# Fitting a nanobody to a ketosteroid isomerase-like protein

The surface this nanobody covers lies where the first helix of a Dyadobacter ketosteroid isomerase-like protein, and the loop leading into it, meet a turn between two strands near the C-terminus. It mixes hydrophobic side chains with polar groups and exposed backbone.

Target sequence: MHLTEQAAQSFAVQWIDAWNRHDLPAIMALYSDNIRFYSPYIIKLGMNDQGVISRKDELEKYFGKALGVYTDLHFELREVLTGADSVILYYKSVSDRMAAEMMELDESGRISLVKAHYHG

Starting nanobody: EVQLVESGGGLVQPGGSLTLSCAASGFTVSEYTMAWYRQAPGKKRELVAGIWANGITYYADSVKGRFTISRDNAKNSVYLQMNSLRAEDTAVYYCAATRGLDADPDDYKYWGQGTLVTVSS

Structure prediction before any mutation:
Amino acid sequence: MHLTEQAAQSFAVQWIDAWNRHDLPAIMALYSDNIRFYSPYIIKLGMNDQGVISRKDELEKYFGKALGVYTDLHFELREVLTGADSVILYYKSVSDRMAAEMMELDESGRISLVKAHYHG
Amino acid sequence: EVQLVESGGGLVQPGGSLTLSCAASGFTVSEYTMAWYRQAPGKKRELVAGIWANGITYYADSVKGRFTISRDNAKNSVYLQMNSLRAEDTAVYYCAATRGLDADPDDYKYWGQGTLVTVSS
Repeated sequence: MHLTEQAAQSFAVQWIDAWNRHDLPAIMALYSDNIRFYSPYIIKLGMNDQGVISRKDELEKYFGKALGVYTDLHFELREVLTGADSVILYYKSVSDRMAAEMMELDESGRISLVKAHYHG
Repeated sequence: EVQLVESGGGLVQPGGSLTLSCAASGFTVSEYTMAWYRQAPGKKRELVAGIWANGITYYADSVKGRFTISRDNAKNSVYLQMNSLRAEDTAVYYCAATRGLDADPDDYKYWGQGTLVTVSS
């Protein structure tokens, strides 16, 4: 089984577009109900002390808070790296920081695991 | 019993348009990756377009901007709108289904019998 570059690129563009429209329902539709989401911004924005969210309803609250804090949020996609059933999105994130997000995709194409990494 | 039945093929002039349909039975199209493949004489079968269960669509570079894949879950059907057709689009077009994300055509479990598209003056 091999995720194609065309499909990975299409997924990445749609992910970036949903975030850049600040469309929280469209963003949430990309994520599995079984999501495990790791990010240092979970701690930075005060959601919890562990830096991981494993409930989709809590993930929605976190994304909503991020959109409210970063009202000018605009991501610029730079690279898409394709794994077997995963991708890494390398993009310019908030506060001019580069981000690399590893995302595992389930059989429907929804994100089931995220490990977000930031420059600096 | 699983069936995929393509229709809508035919003869069309360069620059013309066609819509291909794929009616599925025996499974729910919204739970599968659905794809269109094509095979020209003497060539390998190649991806044209696909749609993941979650609705994300993707295209071969040769058709991007000209072809659109879509899905109607109520009719359990998938479509390929083909615009600005060229002679090199002449092929037998196949609808295919697999569980999981897009993969090698050898990993697709279900295939239709194909519908011929001929682009000629």

Residues are numbered sequentially along each chain, not by an antibody scheme. All structures and outcomes here are computed, and none has been checked by experiment. Each round makes one mutation in the running best, initially the starting nanobody, and is judged against it.

## Round 1: p.Tyr58Arg

Problem: What happens when p.Tyr58Arg puts a positive charge in place of an aromatic ring in the binder's CDR2 loop?

Solution: Predicted affinity falls sharply, and the starting design stays. Tyr58 rests against Gln6 and Ala7 on the target helix, whereas the arginine variant cannot be placed with confidence. A flexible, charged chain is probably a poor substitute for the flat ring.

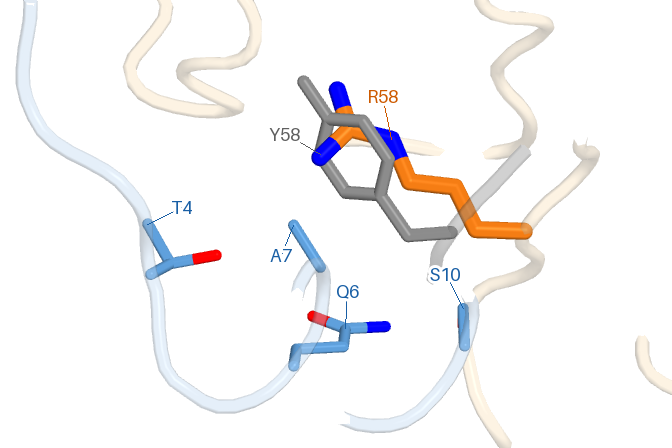
Close-up of p.Tyr58Arg, with the old side chain gray, the new one orange, and target Thr4, Gln6, Ala7 and Ser10 blue. Each close-up shows one of several predicted models, with close polar atoms joined by dashes; the text follows the consensus of the predictions, so the two can differ.

## Round 2: p.Ala103Gly

Problem: What does removing a methyl group from CDR3 with p.Ala103Gly do?

Solution: It raises predicted affinity, and Gly103 joins the running best. Ala103 only grazes target His2, but glycine forms a hydrogen bond with it, backbone to backbone. Glycine's small size and conformational freedom may let the main chains line up.

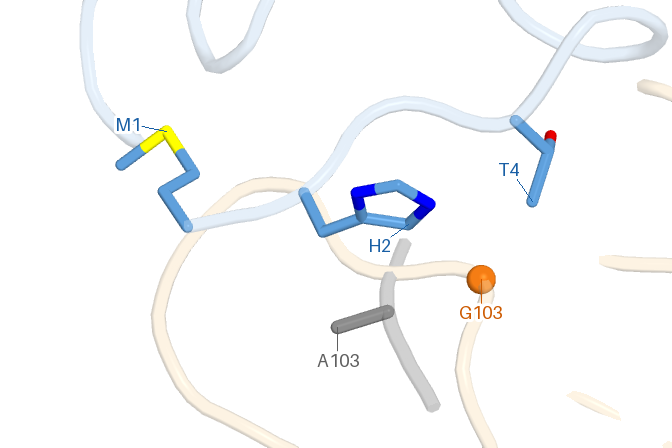
The p.Ala103Gly site with target Met1, His2 and Thr4.

## Round 3: p.Asp107Lys

Problem: How does the design respond to p.Asp107Lys, a charge reversal in CDR3?

Solution: Predicted affinity rises greatly, so Lys107 is carried forward alongside Gly103. Binder Asp107 brushes target His2, while the lysine has no lasting target contact. Nearby, however, binder Asp102 now packs against target Met1 and hydrogen-bonds to the backbone of His2. The benefit seems indirect, perhaps from a change in how CDR3 settles.

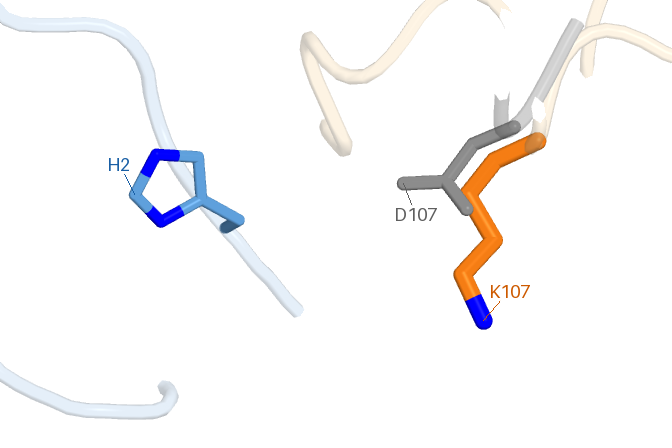
The p.Asp107Lys site with target His2.

## Round 4: p.Asn54Arg

Problem: In CDR2, p.Asn54Arg exchanges a short amide for a long, basic side chain. What follows?

Solution: A steep fall in predicted affinity leaves the running best unchanged. Asn54 lies against target Ser108, Gly109 and Arg110, hydrogen-bonding to the backbones of Ser108 and Gly109. Arginine yields no reliable complex, possibly because it fits this turn poorly or is repelled by Arg110.

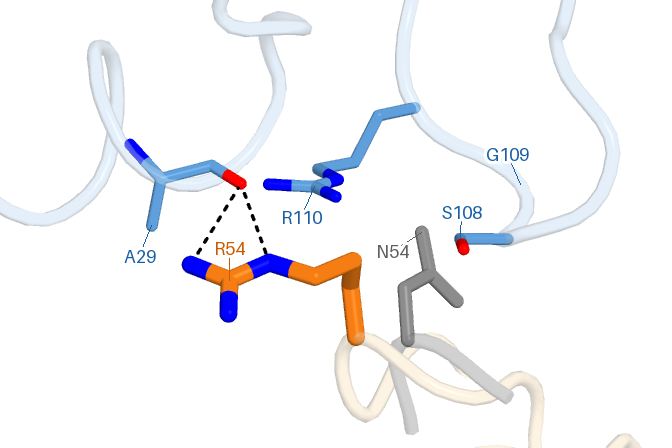
Binder p.Asn54Arg beside target Ala29, Ser108, Gly109 and Arg110.

## Round 5: p.Gly100Arg

Problem: What comes of giving a CDR3 glycine a long side chain through p.Gly100Arg?

Solution: Predicted affinity falls a long way, and Gly100 stays. The glycine scarcely touches target Glu107, while arginine packs against target Met1. That new contact does not explain the loss; the loop may need glycine's flexibility here.

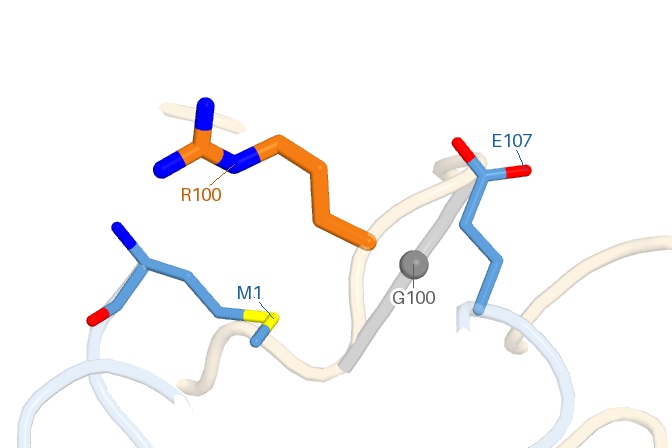
Binder p.Gly100Arg with target Met1 and Glu107.

## Round 6: p.Ala53Gln

Problem: How does a longer, polar side chain fare in CDR2 with p.Ala53Gln?

Solution: Predicted affinity falls, so alanine is retained. Both residues sit against target Ser108, and the contacts offer no clear cause. Glutamine may pay a cost in lost freedom and hydration without gaining a partner.

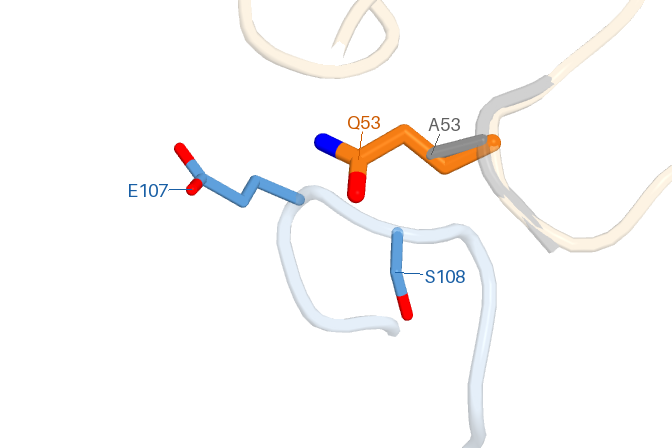
The p.Ala53Gln site with target Glu107 and Ser108.

## Round 7: p.Thr57Arg

Problem: What is the effect of p.Thr57Arg, which adds length and charge in CDR2?

Solution: Predicted affinity holds about level, and the running best keeps Thr57. Either residue hydrogen-bonds to target Ser10 through its own backbone, which probably explains why the side chain matters little.

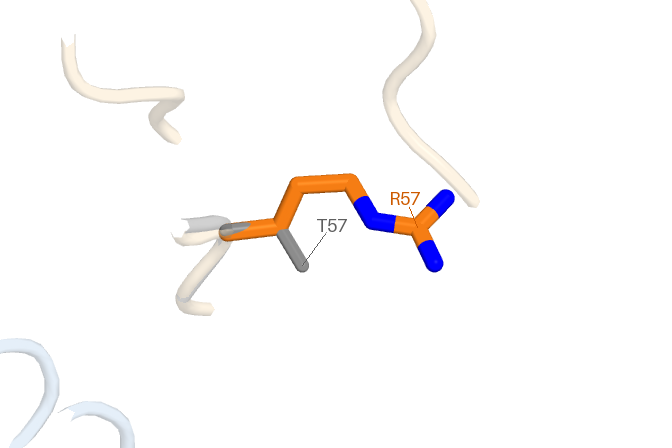
The p.Thr57Arg site, with no target residue close enough to draw.

## Round 8: p.Tyr58Glu

Problem: How does a negative charge suit CDR2 when introduced by p.Tyr58Glu?

Solution: The fall in predicted affinity is large, and tyrosine stays. Its packing against target Gln6 and Ala7 gives way to an uncertain binding arrangement. Since both charges fare badly, losing the ring is the likelier cause.

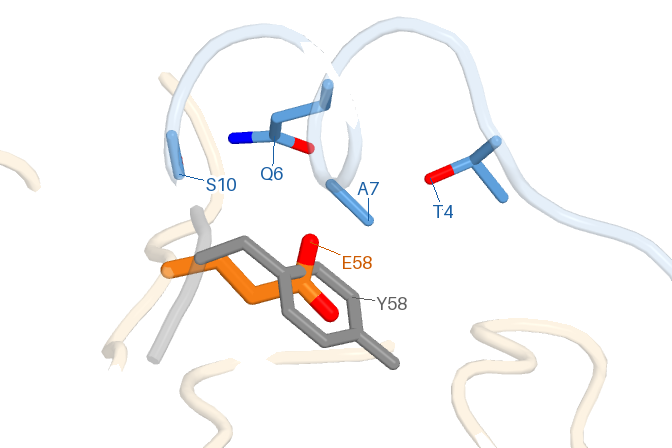
Binder p.Tyr58Glu beside target Thr4, Gln6, Ala7 and Ser10.

## Round 9: p.Leu101Trp

Problem: What does a larger hydrophobic residue bring to CDR3 in p.Leu101Trp?

Solution: It brings a sharp fall in predicted affinity and is set aside. In the running best, Leu101 nestles among target Met1, Leu3, Leu105, Glu107 and Gly109, bridging the N-terminal loop and the turn. Tryptophan gives no dependable placement, suggesting that its rigid rings do not fit this space.

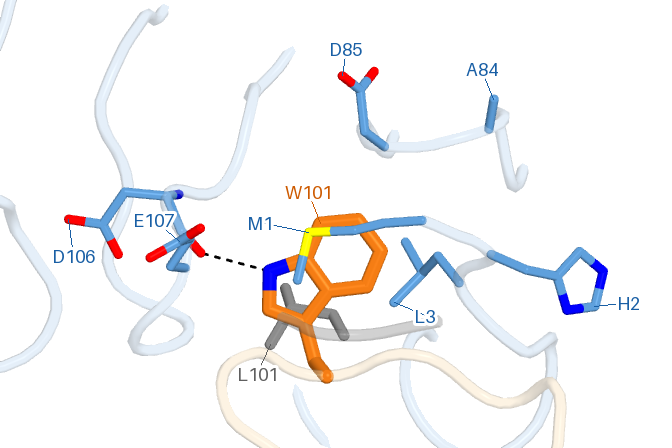
Binder p.Leu101Trp among target Met1, His2, Leu3, Ala84, Asp85, Asp106 and Glu107.

## Round 10: p.Leu101His

Problem: And if p.Leu101His puts a smaller, polar ring at the same position?

Solution: Predicted affinity falls heavily, so leucine remains. Histidine still meets target Leu3, Leu105 and Glu107 and adds hydrogen bonds to the backbones of Leu105 and Asp106, but it loses the packing against Met1 and Gly109. The new bonds apparently cannot make up for leucine's nonpolar fit.

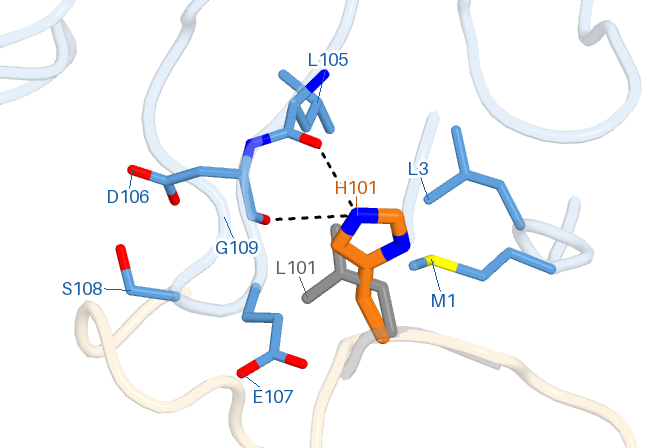
Binder p.Leu101His with target Met1, Leu3 and Leu105 through Gly109.

## Round 11: p.Asn54Tyr

Problem: Where does p.Asn54Tyr, an aromatic ring for an amide in CDR2, leave the design?

Solution: Predicted affinity falls, and Asn54 is kept. Tyrosine preserves the packing along the target turn and the backbone bond with Ser108. It also reaches target Ala29 and Leu30, hydrogen-bonding to the Ala29 backbone, while binder Ile56 gains contact with target Ser10. However, the hydrogen bond to target Gly109 disappears, and it may be worth more than the added contacts.

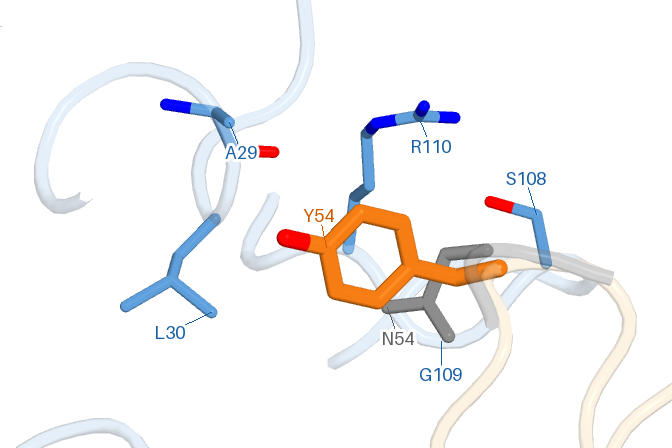
Binder p.Asn54Tyr beside target Ala29, Leu30, Ser108, Gly109 and Arg110.

## Round 12: p.Thr57Ser

Problem: What happens when p.Thr57Ser trims a methyl group from CDR2?

Solution: Predicted affinity is essentially unchanged, and the running best stands. The backbone bond to target Ser10 persists, as it does with arginine. Binder Ile56 also picks up contact with Ser10, without evident benefit.

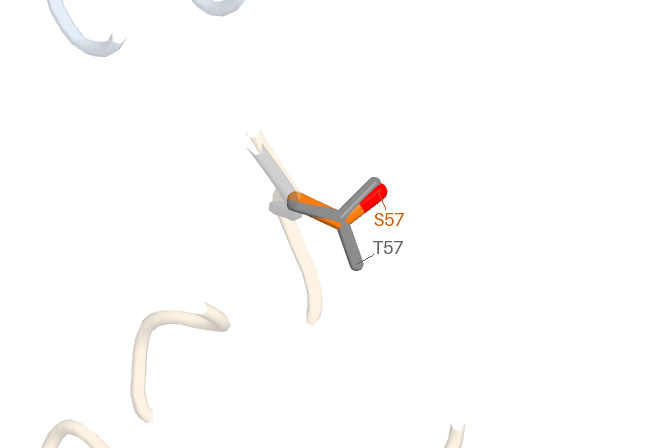
The p.Thr57Ser site, with no target residue near enough to appear.

## Round 13: p.Tyr58Met

Problem: With p.Tyr58Met, CDR2 receives an uncharged, hydrophobic side chain. How does it do?

Solution: Predicted affinity falls steeply, and the mutation is dropped. Tyrosine covers target Gln6 and Ala7, but methionine produces no convincing complex. Hydrophobicity alone seems insufficient, and all the replacements point to a need for tyrosine's broad ring.

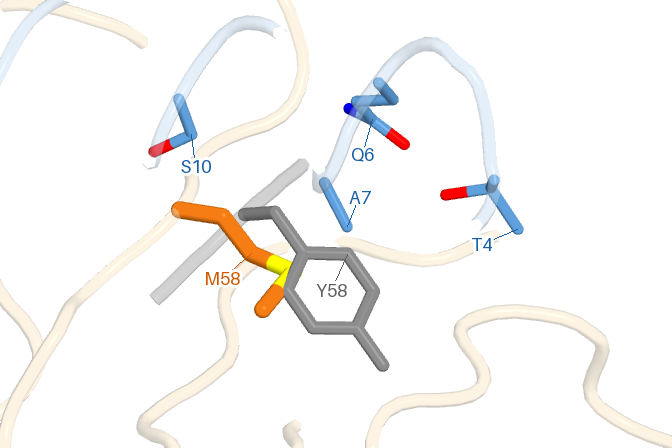
Binder p.Tyr58Met with target Thr4, Gln6, Ala7 and Ser10.

## Round 14: p.Leu101Tyr

Problem: What results when p.Leu101Tyr places a hydroxyl-tipped ring in CDR3?

Solution: A large fall in predicted affinity keeps leucine in place. Where leucine fits against target Leu3, Leu105 and their neighbors, the tyrosine variant has no trustworthy position. As with tryptophan and histidine, a flat ring may be a poor match for the site.

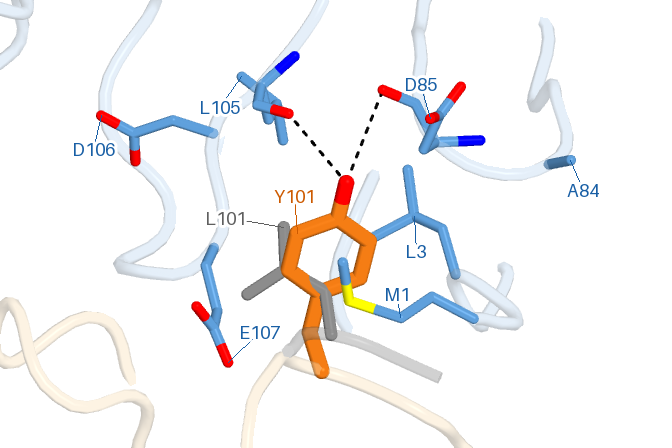
Binder p.Leu101Tyr among target Met1, Leu3, Ala84, Asp85 and Leu105 through Glu107.

## Round 15: p.Leu101Lys

Problem: How does p.Leu101Lys, with its flexible chain and charged tip, compare?

Solution: Predicted affinity falls far below that of the running best, which is retained. Leucine's packing between the target's loop and turn is replaced by an uncertain pose. Despite the nearby target Glu107, pressing a charge against Leu3 and Leu105 is probably costly.

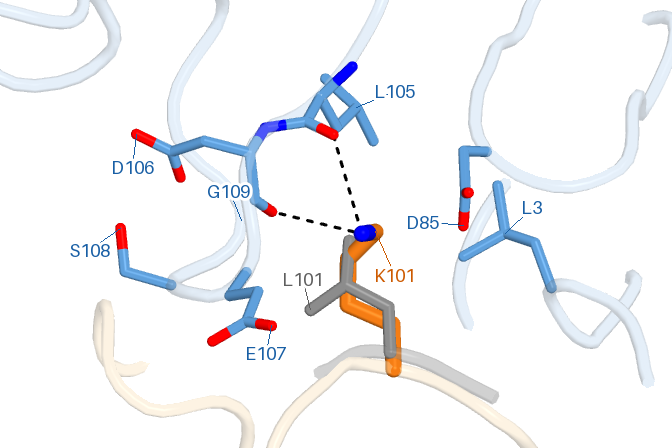
Binder p.Leu101Lys with target Leu3, Asp85 and Leu105 through Gly109.

## Round 16: p.Trp52Phe

Problem: One aromatic residue replaces another in CDR2 with p.Trp52Phe. What is the outcome?

Solution: Predicted affinity falls sharply, so Trp52 stays. Tryptophan spans target Leu3, Ala7, Phe11, Leu105 and Gly109, whereas the phenylalanine variant cannot be positioned reliably. The smaller ring may be unable to reach across this hydrophobic patch.

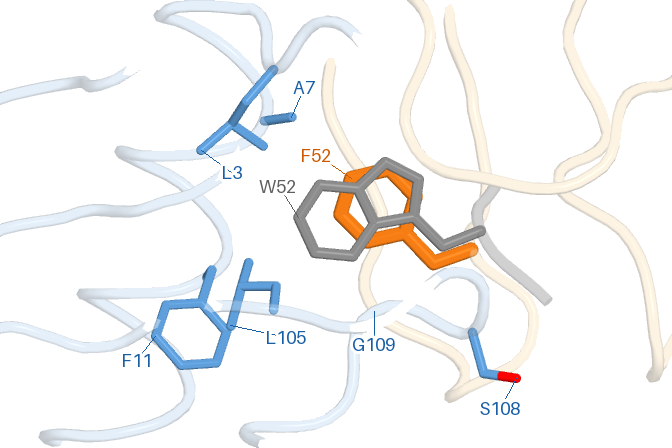
Binder p.Trp52Phe among target Leu3, Ala7, Phe11, Leu105, Ser108 and Gly109.

## Round 17: p.Gly100Tyr

Problem: What does p.Gly100Tyr do by adding an aromatic side chain to CDR3?

Solution: Predicted affinity falls greatly, and glycine is kept. Tyrosine, like glycine, only skims target Glu107, and neighboring binder Leu101 loses its packing against that residue. Together with the arginine result, this suggests that a bulky side chain here disturbs the loop.

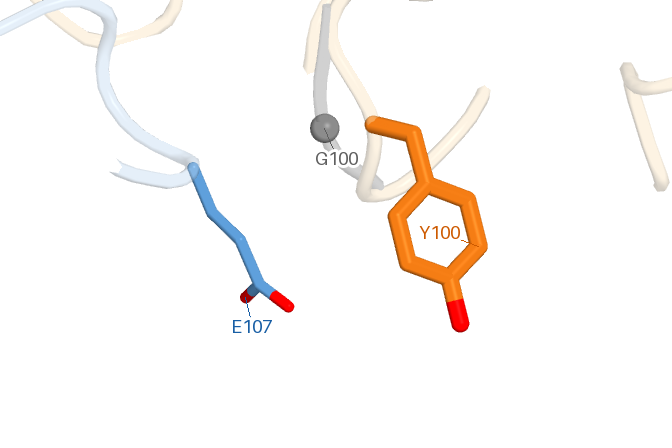
The p.Gly100Tyr site with target Glu107.

## What the target wants from a binder

The best design of the series carries p.Ala103Gly and p.Asp107Lys. Its interface is modelled with confidence, and its predicted affinity is far above that of the start.

Final nanobody: EVQLVESGGGLVQPGGSLTLSCAASGFTVSEYTMAWYRQAPGKKRELVAGIWANGITYYADSVKGRFTISRDNAKNSVYLQMNSLRAEDTAVYYCAATRGLDGDPDKYKYWGQGTLVTVSS

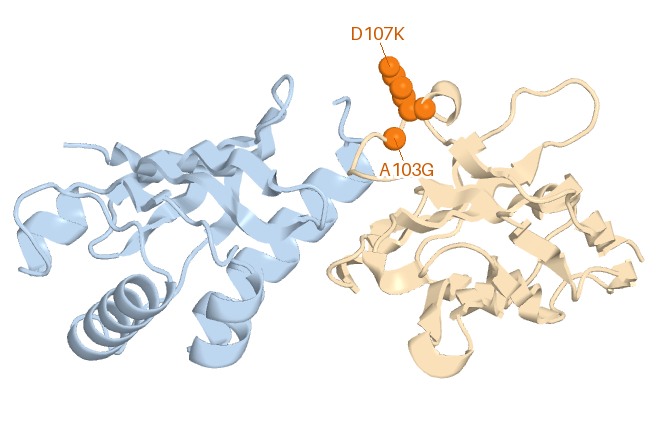
The whole final complex, with the target pale blue, the binder pale orange and the side chains that differ from the start as orange spheres.

The predictions favor a closely fitted hydrophobic center: binder Trp52 across the patch around target Leu3, Phe11 and Leu105, branched Leu101 between the N-terminal loop and the turn, and the Tyr58 ring against the helix. Binder Ile56 adds packing against target Phe11 and Gln14, though no mutation tests it.

Around that center, they favor compact residues and hydrogen bonds to the target's backbone. Binder Ala53 and Asn54 fit the turn at target Ser108, while Asp102 and Gly103 bond to target His2. Within CDR3, glycine is preferred at position 100 and lysine over aspartate at 107, both probably for their effect on the loop. Binder position 57 makes its contact through the backbone and tolerates serine or arginine.

The predictions argue against rings or charge at binder position 101, a smaller ring at 52, losing the ring at 58, and added bulk at 53, 54 or 100, even when the larger side chain makes new contacts.